# Mutating a minibinder against a Filifactor UspA domain-containing protein

Target, a UspA domain-containing protein from Filifactor (possibly one domain of it): MENIMVCVTGQMQCKRLLSYALDLQKDKEQEVYLVHVSVTENKNFTDSMDALEYLYDQAVKNGASLSVLKPKTTILDTLVDFIKKNHVVSVVMGETREAISENSMIERLKKKAKESDMEIEIHIVKK

Starting minibinder, 65 residues: NDGVTPEEVDELRAKVEELAESVGDPEVRDRAFRFVAFLETNPPKNNELMAQRFSVAIDLLEKAQ

A model of the two together, with the target as the first chain:
Amino acid sequence: MENIMVCVTGQMQCKRLLSYALDLQKDKEQEVYLVHVSVTENKNFTDSMDALEYLYDQAVKNGASLSVLKPKTTILDTLVDFIKKNHVVSVVMGETREAISENSMIERLKKKAKESDMEIEIHIVKK
Amino acid sequence: NDGVTPEEVDELRAKVEELAESVGDPEVRDRAFRFVAFLETNPPKNNELMAQRFSVAIDLLEKAQ
Repeated sequence: MENIMVCVTGQMQCKRLLSYALDLQKDKEQEVYLVHVSVTENKNFTDSMDALEYLYDQAVKNGASLSVLKPKTTILDTLVDFIKKNHVVSVVMGETREAISENSMIERLKKKAKESDMEIEIHIVKK
Repeated sequence: NDGVTPEEVDELRAKVEELAESVGDPEVRDRAFRFVAFLETNPPKNNELMAQRFSVAIDLLEKAQ
């Protein structure tokens, strides 16, 4: 089982990232997970509920499963645990503010995945 | 993951409704009830996913107190 994870931080990326992930899907038995890591700081309740309802609607329309994760430790550890549990081999992410150092989120994700004996492909979808 | 029962989901739903009634902002209360109604009309495929959604609402409602 070689599944696909789409990481979203907000509504604006969702359609583009899901479209990319569906193009990666080689087999309809591959699951596409739409993953949102929920942080509660500085969040308006109404806006947060509106965002979740939107993300769910987009997932259903595209045959994906929405998972809303609460970080118990770090966002990175939360994503790695999801990747491992759900047999994810491809991660689709939106373009973020570039970090040039080896400590960038992308490089840290790759490193943690190797430490857990996982092989993953990370796809950064540009705006 | 496995084994989230309908009773556990009902407990989380009840907690959302309890917190919504205790928050002082009627806009927040009304939005919380609309979110519950949305989930009942548009349920995710299993109880674990339903519990995730209620748990997020609980955390946000607790901060809105």

The site had a helical part and a strand part. The helical part presented the hydrophobic target residues F45, M49, L52 and Y56 beside the acidic D50, E53 and D57, while the strand from S65 to L69 offered backbone groups for hydrogen bonding. The binder's second helix lay against the helical part, the following loop passed target Y56, and the third helix reached from the strand to target T40 and F45.

All structures and effects on binding described here were computed, and none was measured. Each variant was made from, and compared with, the best design so far, called the reference.

## Helices 2 and 3 around target T40 to Y56

The first variant changed R to N at position 31, in the binder's second helix, and came out far behind in the prediction. R31 had rested against target F45, T46 and M49, hydrogen-bonded to the backbone of M49, and formed salt bridges with D50 and E53. With asparagine, the binder could not be placed on the target with confidence. Arginine combines a long, partly nonpolar stem with a positive tip, which suits a hydrophobic patch bordered by acids. A short, neutral amide probably could serve neither role.

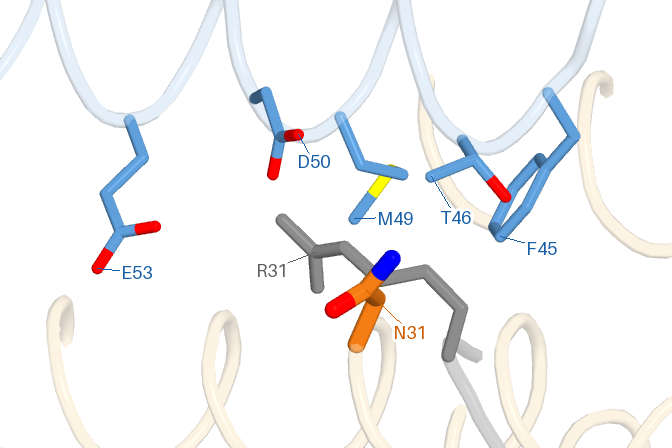
R to N at binder position 31 beside target F45, T46, M49, D50 and E53, with the old side chain in gray, the new one in orange and target residues in blue. Only one of the repeated predictions is pictured each time, with dashes for its possible hydrogen bonds; the text follows the consensus of the predictions, so the two can differ.

With L to M at position 61, in the third helix, predicted binding was weaker. Both side chains contacted target F45. Elsewhere, binder V56 lost its packing against target L52 and K70, and binder L60 came away from target T40, although binder R34 gained a salt bridge to target D50. Branched leucine may have seated this end of the helix better than the more flexible methionine.

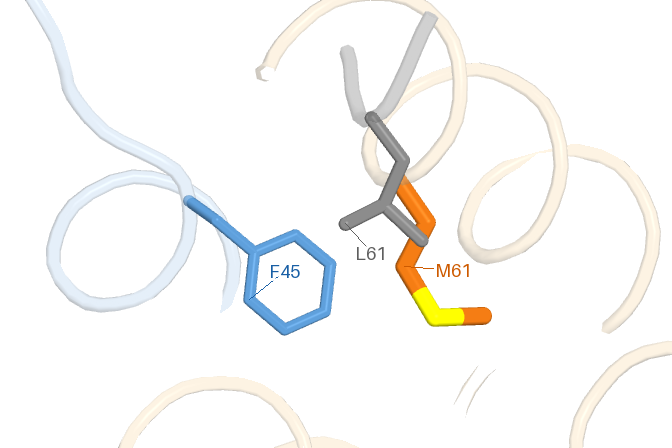
L to M at binder position 61, shown with target F45.

Changing F to I at position 38, in the second helix, gave a large predicted loss. Isoleucine still touched target E53 and Y56, as phenylalanine had, but the binder shifted on the target. Binder N42 lost its packing and backbone hydrogen bond with target Y56, and binder R31 left target F45. New contacts, from binder N42 to the backbone of target A64 and from the binder's own A64 to target F45, did not compensate. The broad aromatic ring probably helped set the position of the adjoining loop.

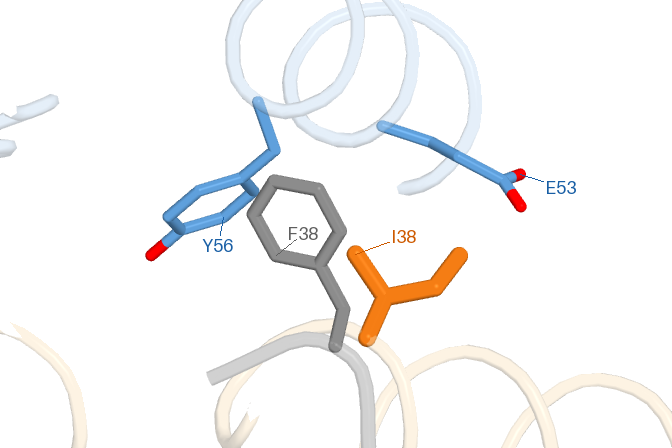
F to I at binder position 38 with target E53 and Y56, the old binder superimposed on the new pose.

The mutation K to Q at position 63, near the end of the third helix, lowered predicted affinity. Lysine had lain against target T40 and hydrogen-bonded to it, whereas glutamine hardly reached it. Binder L60 traded target T40 for S48, and binder R34 paired with target D50. Glutamine can also donate hydrogen bonds, so the missing feature may have been lysine's length or charge.

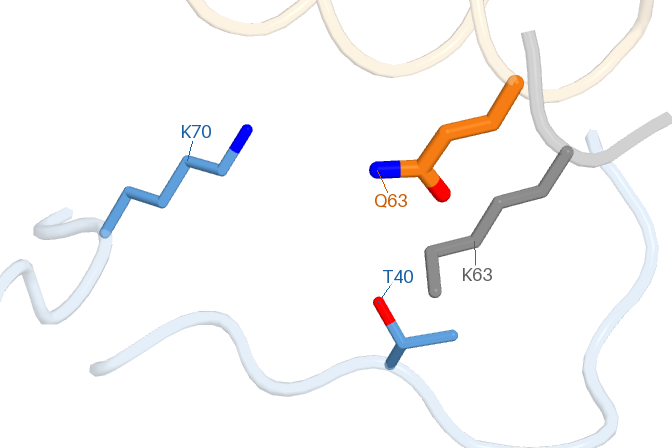
K to Q at binder position 63, shown with target T40 and K70.

For E to M at position 27, in the second helix, the predicted effect was negative. The glutamate had only grazed target T46, and methionine found no lasting partner. On the binder's third helix, V56 lost contact with target K70 and L60 with target T40. The contacts at position 27 itself did not explain the result.

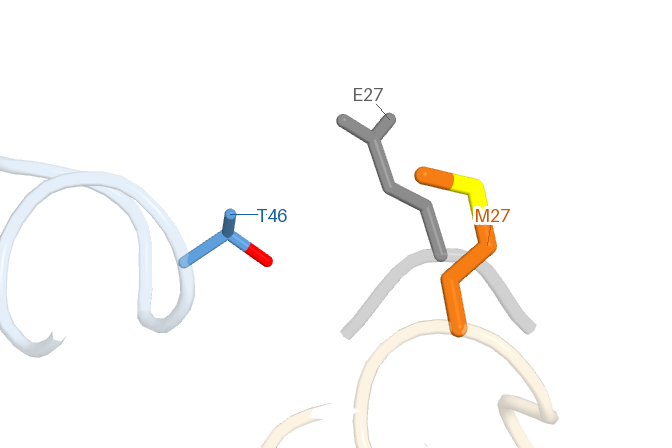
E to M at binder position 27, shown with target T46.

A variant with R to S at position 31 had far weaker predicted binding. As with asparagine, no reliable binding arrangement emerged. Serine is small and uncharged, so it could hardly replace arginine's packing along target F45, T46 and M49 or its pairing with D50 and E53. Together, these substitutions suggested that polarity alone was insufficient here, though they did not separate the need for length from the need for charge.

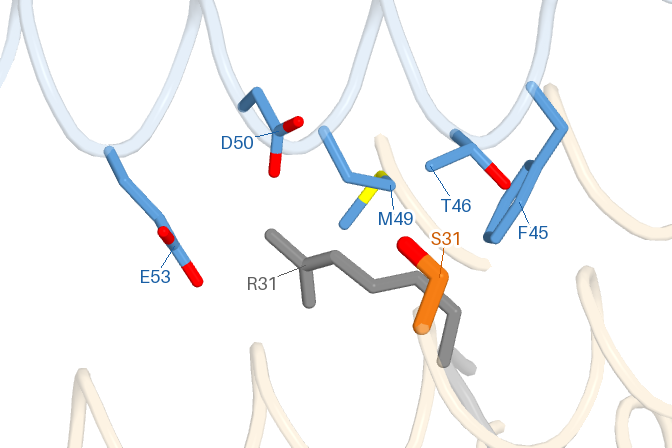
R to S at binder position 31, shown with target F45, T46, M49, D50 and E53.

## Helix 1 and the ends of helix 3

The variant with E to A at position 11, in the first helix, came out ahead in the prediction and became the reference. Neither residue kept up any contact with the target, so the interface offered no explanation. Alanine favors helices, and the mutation also removed a negative charge from a binder facing an acidic patch. Either might have contributed.

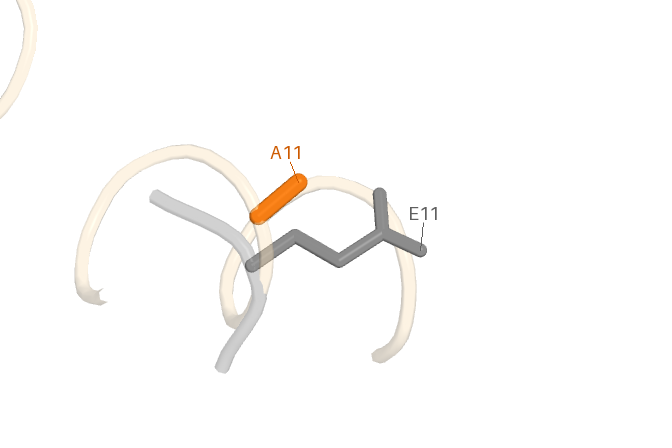
E to A at binder position 11, with no target residue near enough to draw.

On this new reference, K to Q at position 63 was tried again and gave a predicted loss. Lysine's packing against target T40 dwindled to a glancing touch with glutamine. Binder L60 again moved from target T40 to S48, while binder V56 lost target S38 and binder R53 gained target Y56. The repeat suggested that lysine helped hold the end of the helix near target T40 in both backgrounds.

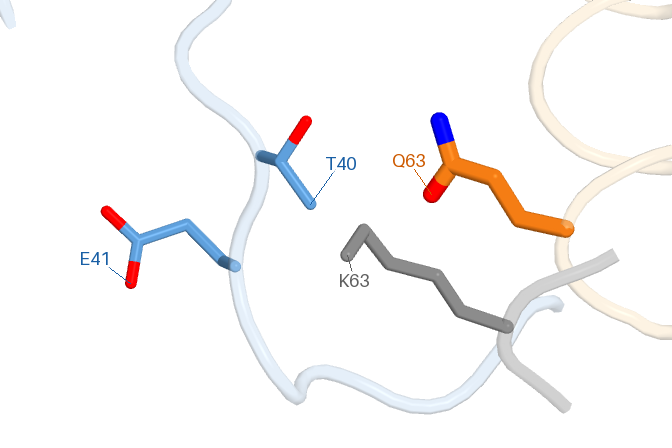
K to Q at binder position 63, shown with target T40 and E41.

Predicted affinity was higher with L to Q at position 49, early in the third helix, and this mutation was carried forward alongside A11. Leucine had only brushed target L66 and S67. Glutamine hydrogen-bonded to target S65 and S67 and to the backbone of L66. An amide can both donate and accept hydrogen bonds, which probably suited this polar stretch of strand better than a hydrocarbon did.

Nearby, binder K45 gained packing against target S65, binder R53 reached target V68, and binder S55 hydrogen-bonded to target K70. The changes apparently outweighed the loss of binder R31's bond to the target M49 backbone and of binder K63's packing against target T40.

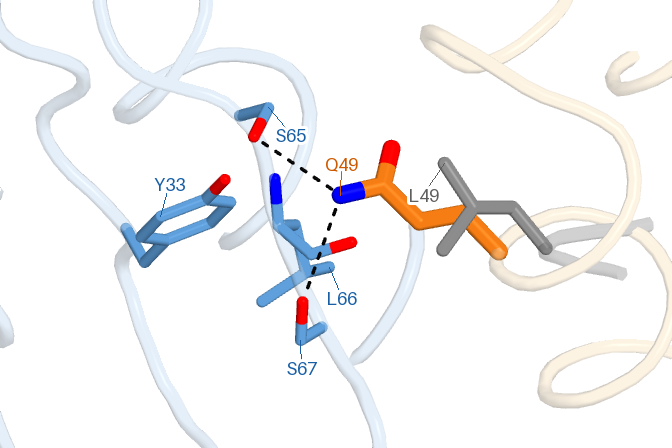
L to Q at binder position 49, shown with target Y33, S65, L66 and S67.

## The binder's loops and the target's helical face

With N to R at position 42, in the loop after the second helix, predicted affinity was much lower. Arginine kept the packing and backbone hydrogen bond with target Y56 and added a salt bridge to target D57, which binder F38 now also touched. However, binder R53 shifted its packing from target L66 and V68 to Y56, and binder S55 lost its bond to target K70. An attractive local charge pair seemed to have come at the expense of the fit along the strand.

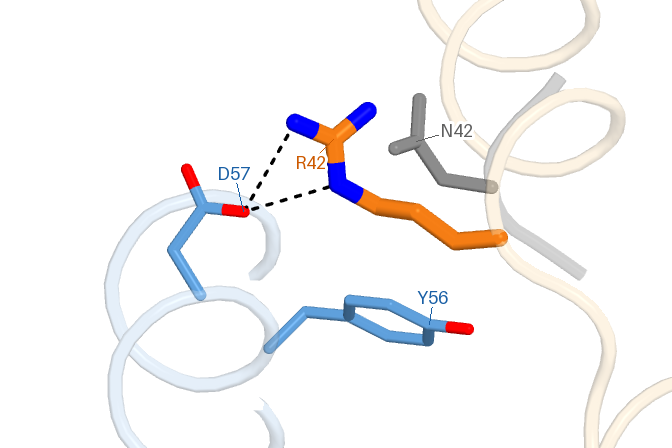
N to R at binder position 42, shown with target Y56 and D57.

Changing T to S at position 5, in the loop before the first helix, left predicted binding about the same. Neither of these small hydroxyl-bearing residues engaged the target in a sustained way, consistent with a neutral result. The reference kept threonine.

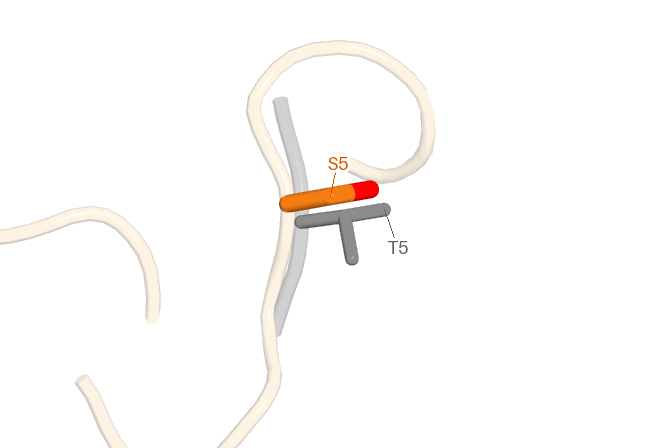
T to S at binder position 5, with no target residue close enough to show.

The mutation A to I at position 57, in the third helix, had a strongly negative predicted effect. Alanine had sat against target M49, and isoleucine touched both M49 and F45. Binder R53 and L60 also picked up target Y56 and S48, respectively. Yet binder Q49 lost its hydrogen bonds to target S65 and S67, and binder K45 no longer lay against S65. The bulkier side chain probably acted as a wedge, displacing the start of the helix from the strand.

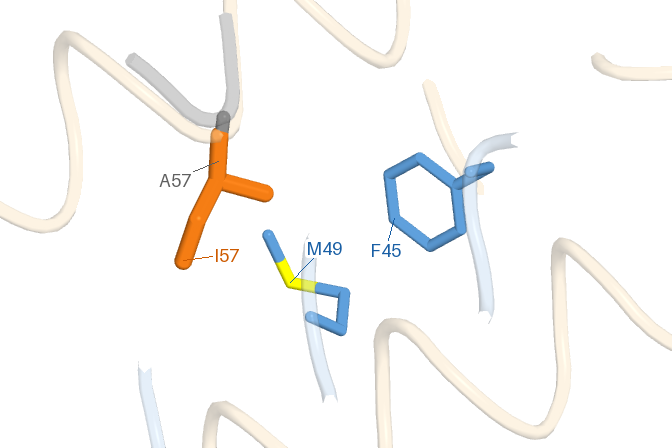
A to I at binder position 57, shown with target F45 and M49.

A variant with P to R at position 43, in the loop between the second and third helices, finished about level with the reference in the prediction and was not kept. Both residues hydrogen-bonded to target Y56 through their backbone. A main-chain contact needs no particular side chain, which may be why so different a residue was tolerated.

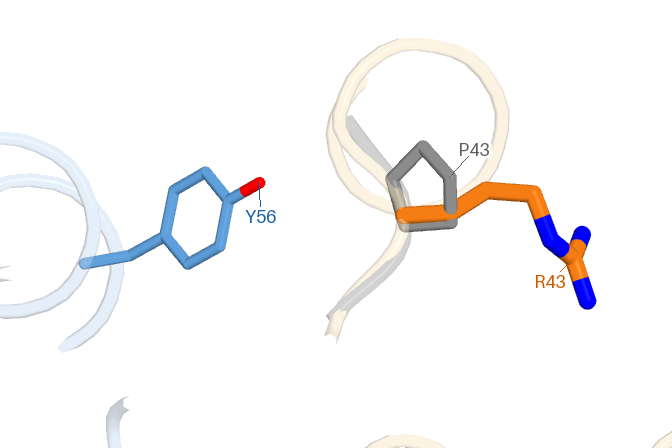
P to R at binder position 43, shown with target Y56.

Predicted binding was far weaker after F to V at position 38. Phenylalanine had covered target E53 and Y56, whereas valine scarcely met E53 and no longer reached Y56. Binder R53 exchanged target V68 for Y56, and the bond from binder S55 to target K70 disappeared. Valine and isoleucine are both hydrophobic and branch close to the backbone, so their shared outcome pointed to a need for the ring's reach and flat shape. Such branching is also less comfortable in a helix.

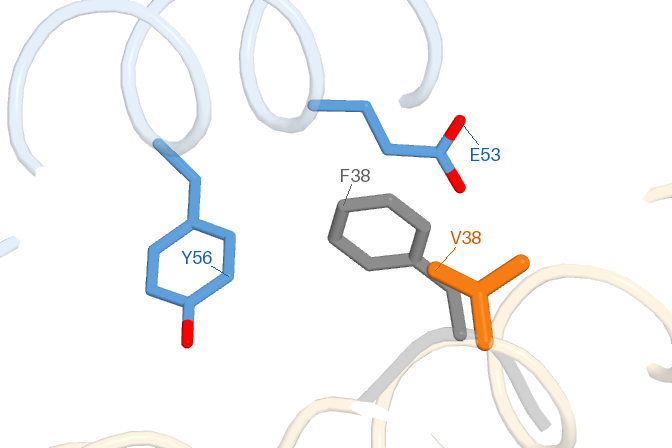
F to V at binder position 38, shown with target E53 and Y56.

## Helix 3 along the target strand

Changing R to Y at position 53, in the third helix, produced a predicted gain, and Y53 joined A11 and Q49 in the reference. Arginine had contacted target L66 and V68 and hydrogen-bonded to the L66 backbone. Tyrosine did all of this and also lay against target Y56. Binder P44 gained packing with Y56 as binder N42 lost it, and binder F38 reached target D57. Binder K45's packing with target S65 and binder S55's bond to target K70 were lost.

Arginine had touched target Y56 in several variants that fell behind, so that contact alone was unlikely to be the cause. More plausibly, a rigid ring filled the hydrophobic space between the target's helix and strand while its hydroxyl preserved the backbone bond.

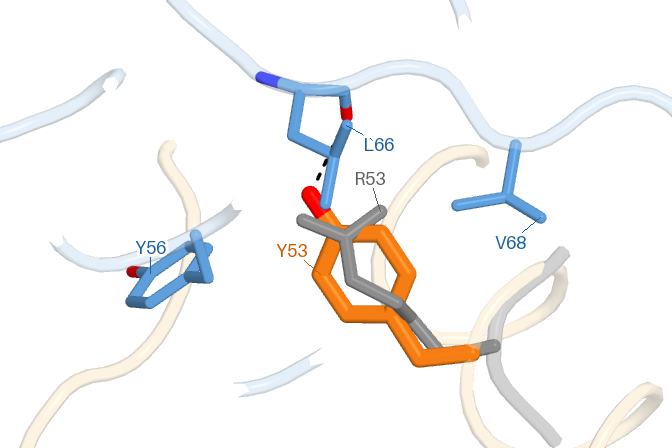
R to Y at binder position 53, shown with target Y56, L66 and V68.

The neighboring mutation, Q to R at position 52, came out far behind in the prediction. Glutamine had rested on target V68 and hydrogen-bonded to its backbone, but arginine only skimmed target V68 and K70. Also lost were the salt bridge from binder E48 to target K85, the bond from binder Q49 to the target L66 backbone, and binder F38's contact with target D57. Arginine was probably a poor geometric match for the strand, and its charge may have been unwelcome near the target's lysines.

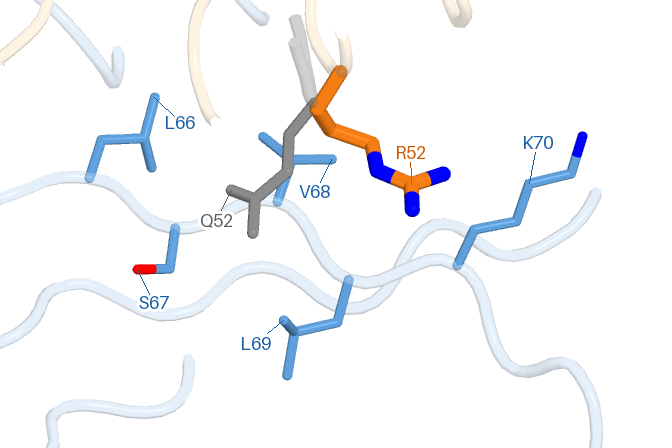
Q to R at binder position 52, shown with target L66, S67, V68, L69 and K70.

## The whole interface

The best design carried E to A at position 11, L to Q at position 49 and R to Y at position 53. Its predicted binding was far stronger than that of the starting design, and its interface was modelled with confidence.

Final sequence: NDGVTPEEVDALRAKVEELAESVGDPEVRDRAFRFVAFLETNPPKNNEQMAQYFSVAIDLLEKAQ

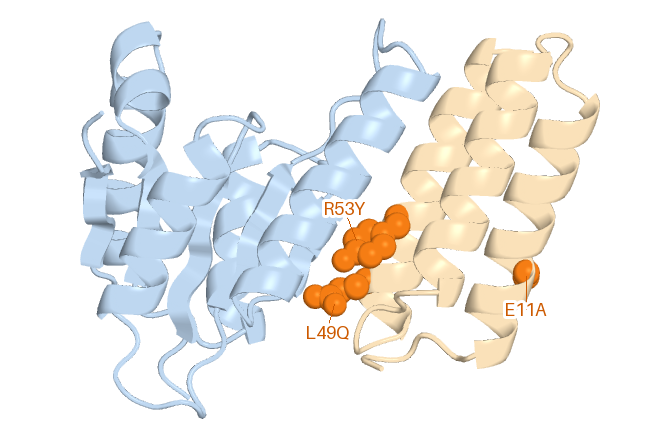
The final complex, with the target in pale blue, the binder in pale orange and the side chains that differ from the start as orange spheres.

Against the target's helical face, the predictions favored a long, positive side chain at binder position 31, where arginine lay across target F45 and M49 and paired with D50 and E53. They also favored an aromatic ring at binder position 38, against target E53 and Y56, a small residue at 57, against target M49, and leucine over methionine at 61, against target F45. Binder V28, A32, F35, V56 and L60 supplied further hydrophobic packing but were not varied.

Along the strand, the predictions favored neutral side chains able to hydrogen-bond to the target backbone: glutamine at binder positions 49 and 52, and tyrosine at 53, which also linked target Y56 with L66 and V68. At the edges, lysine was preferred to glutamine at binder position 63, while position 43 accepted either proline or arginine. Away from the interface, alanine was preferred at position 11 for reasons the contacts did not reveal.

The changes to avoid in the binder, according to the predictions, were short polar residues at 31, branched aliphatic residues at 38, added bulk at 57, arginine at 42 or 52, and methionine at 27. A new salt bridge or extra hydrophobic contact was not enough when it disturbed the fit along the strand, and the favored design engaged both parts of the site together.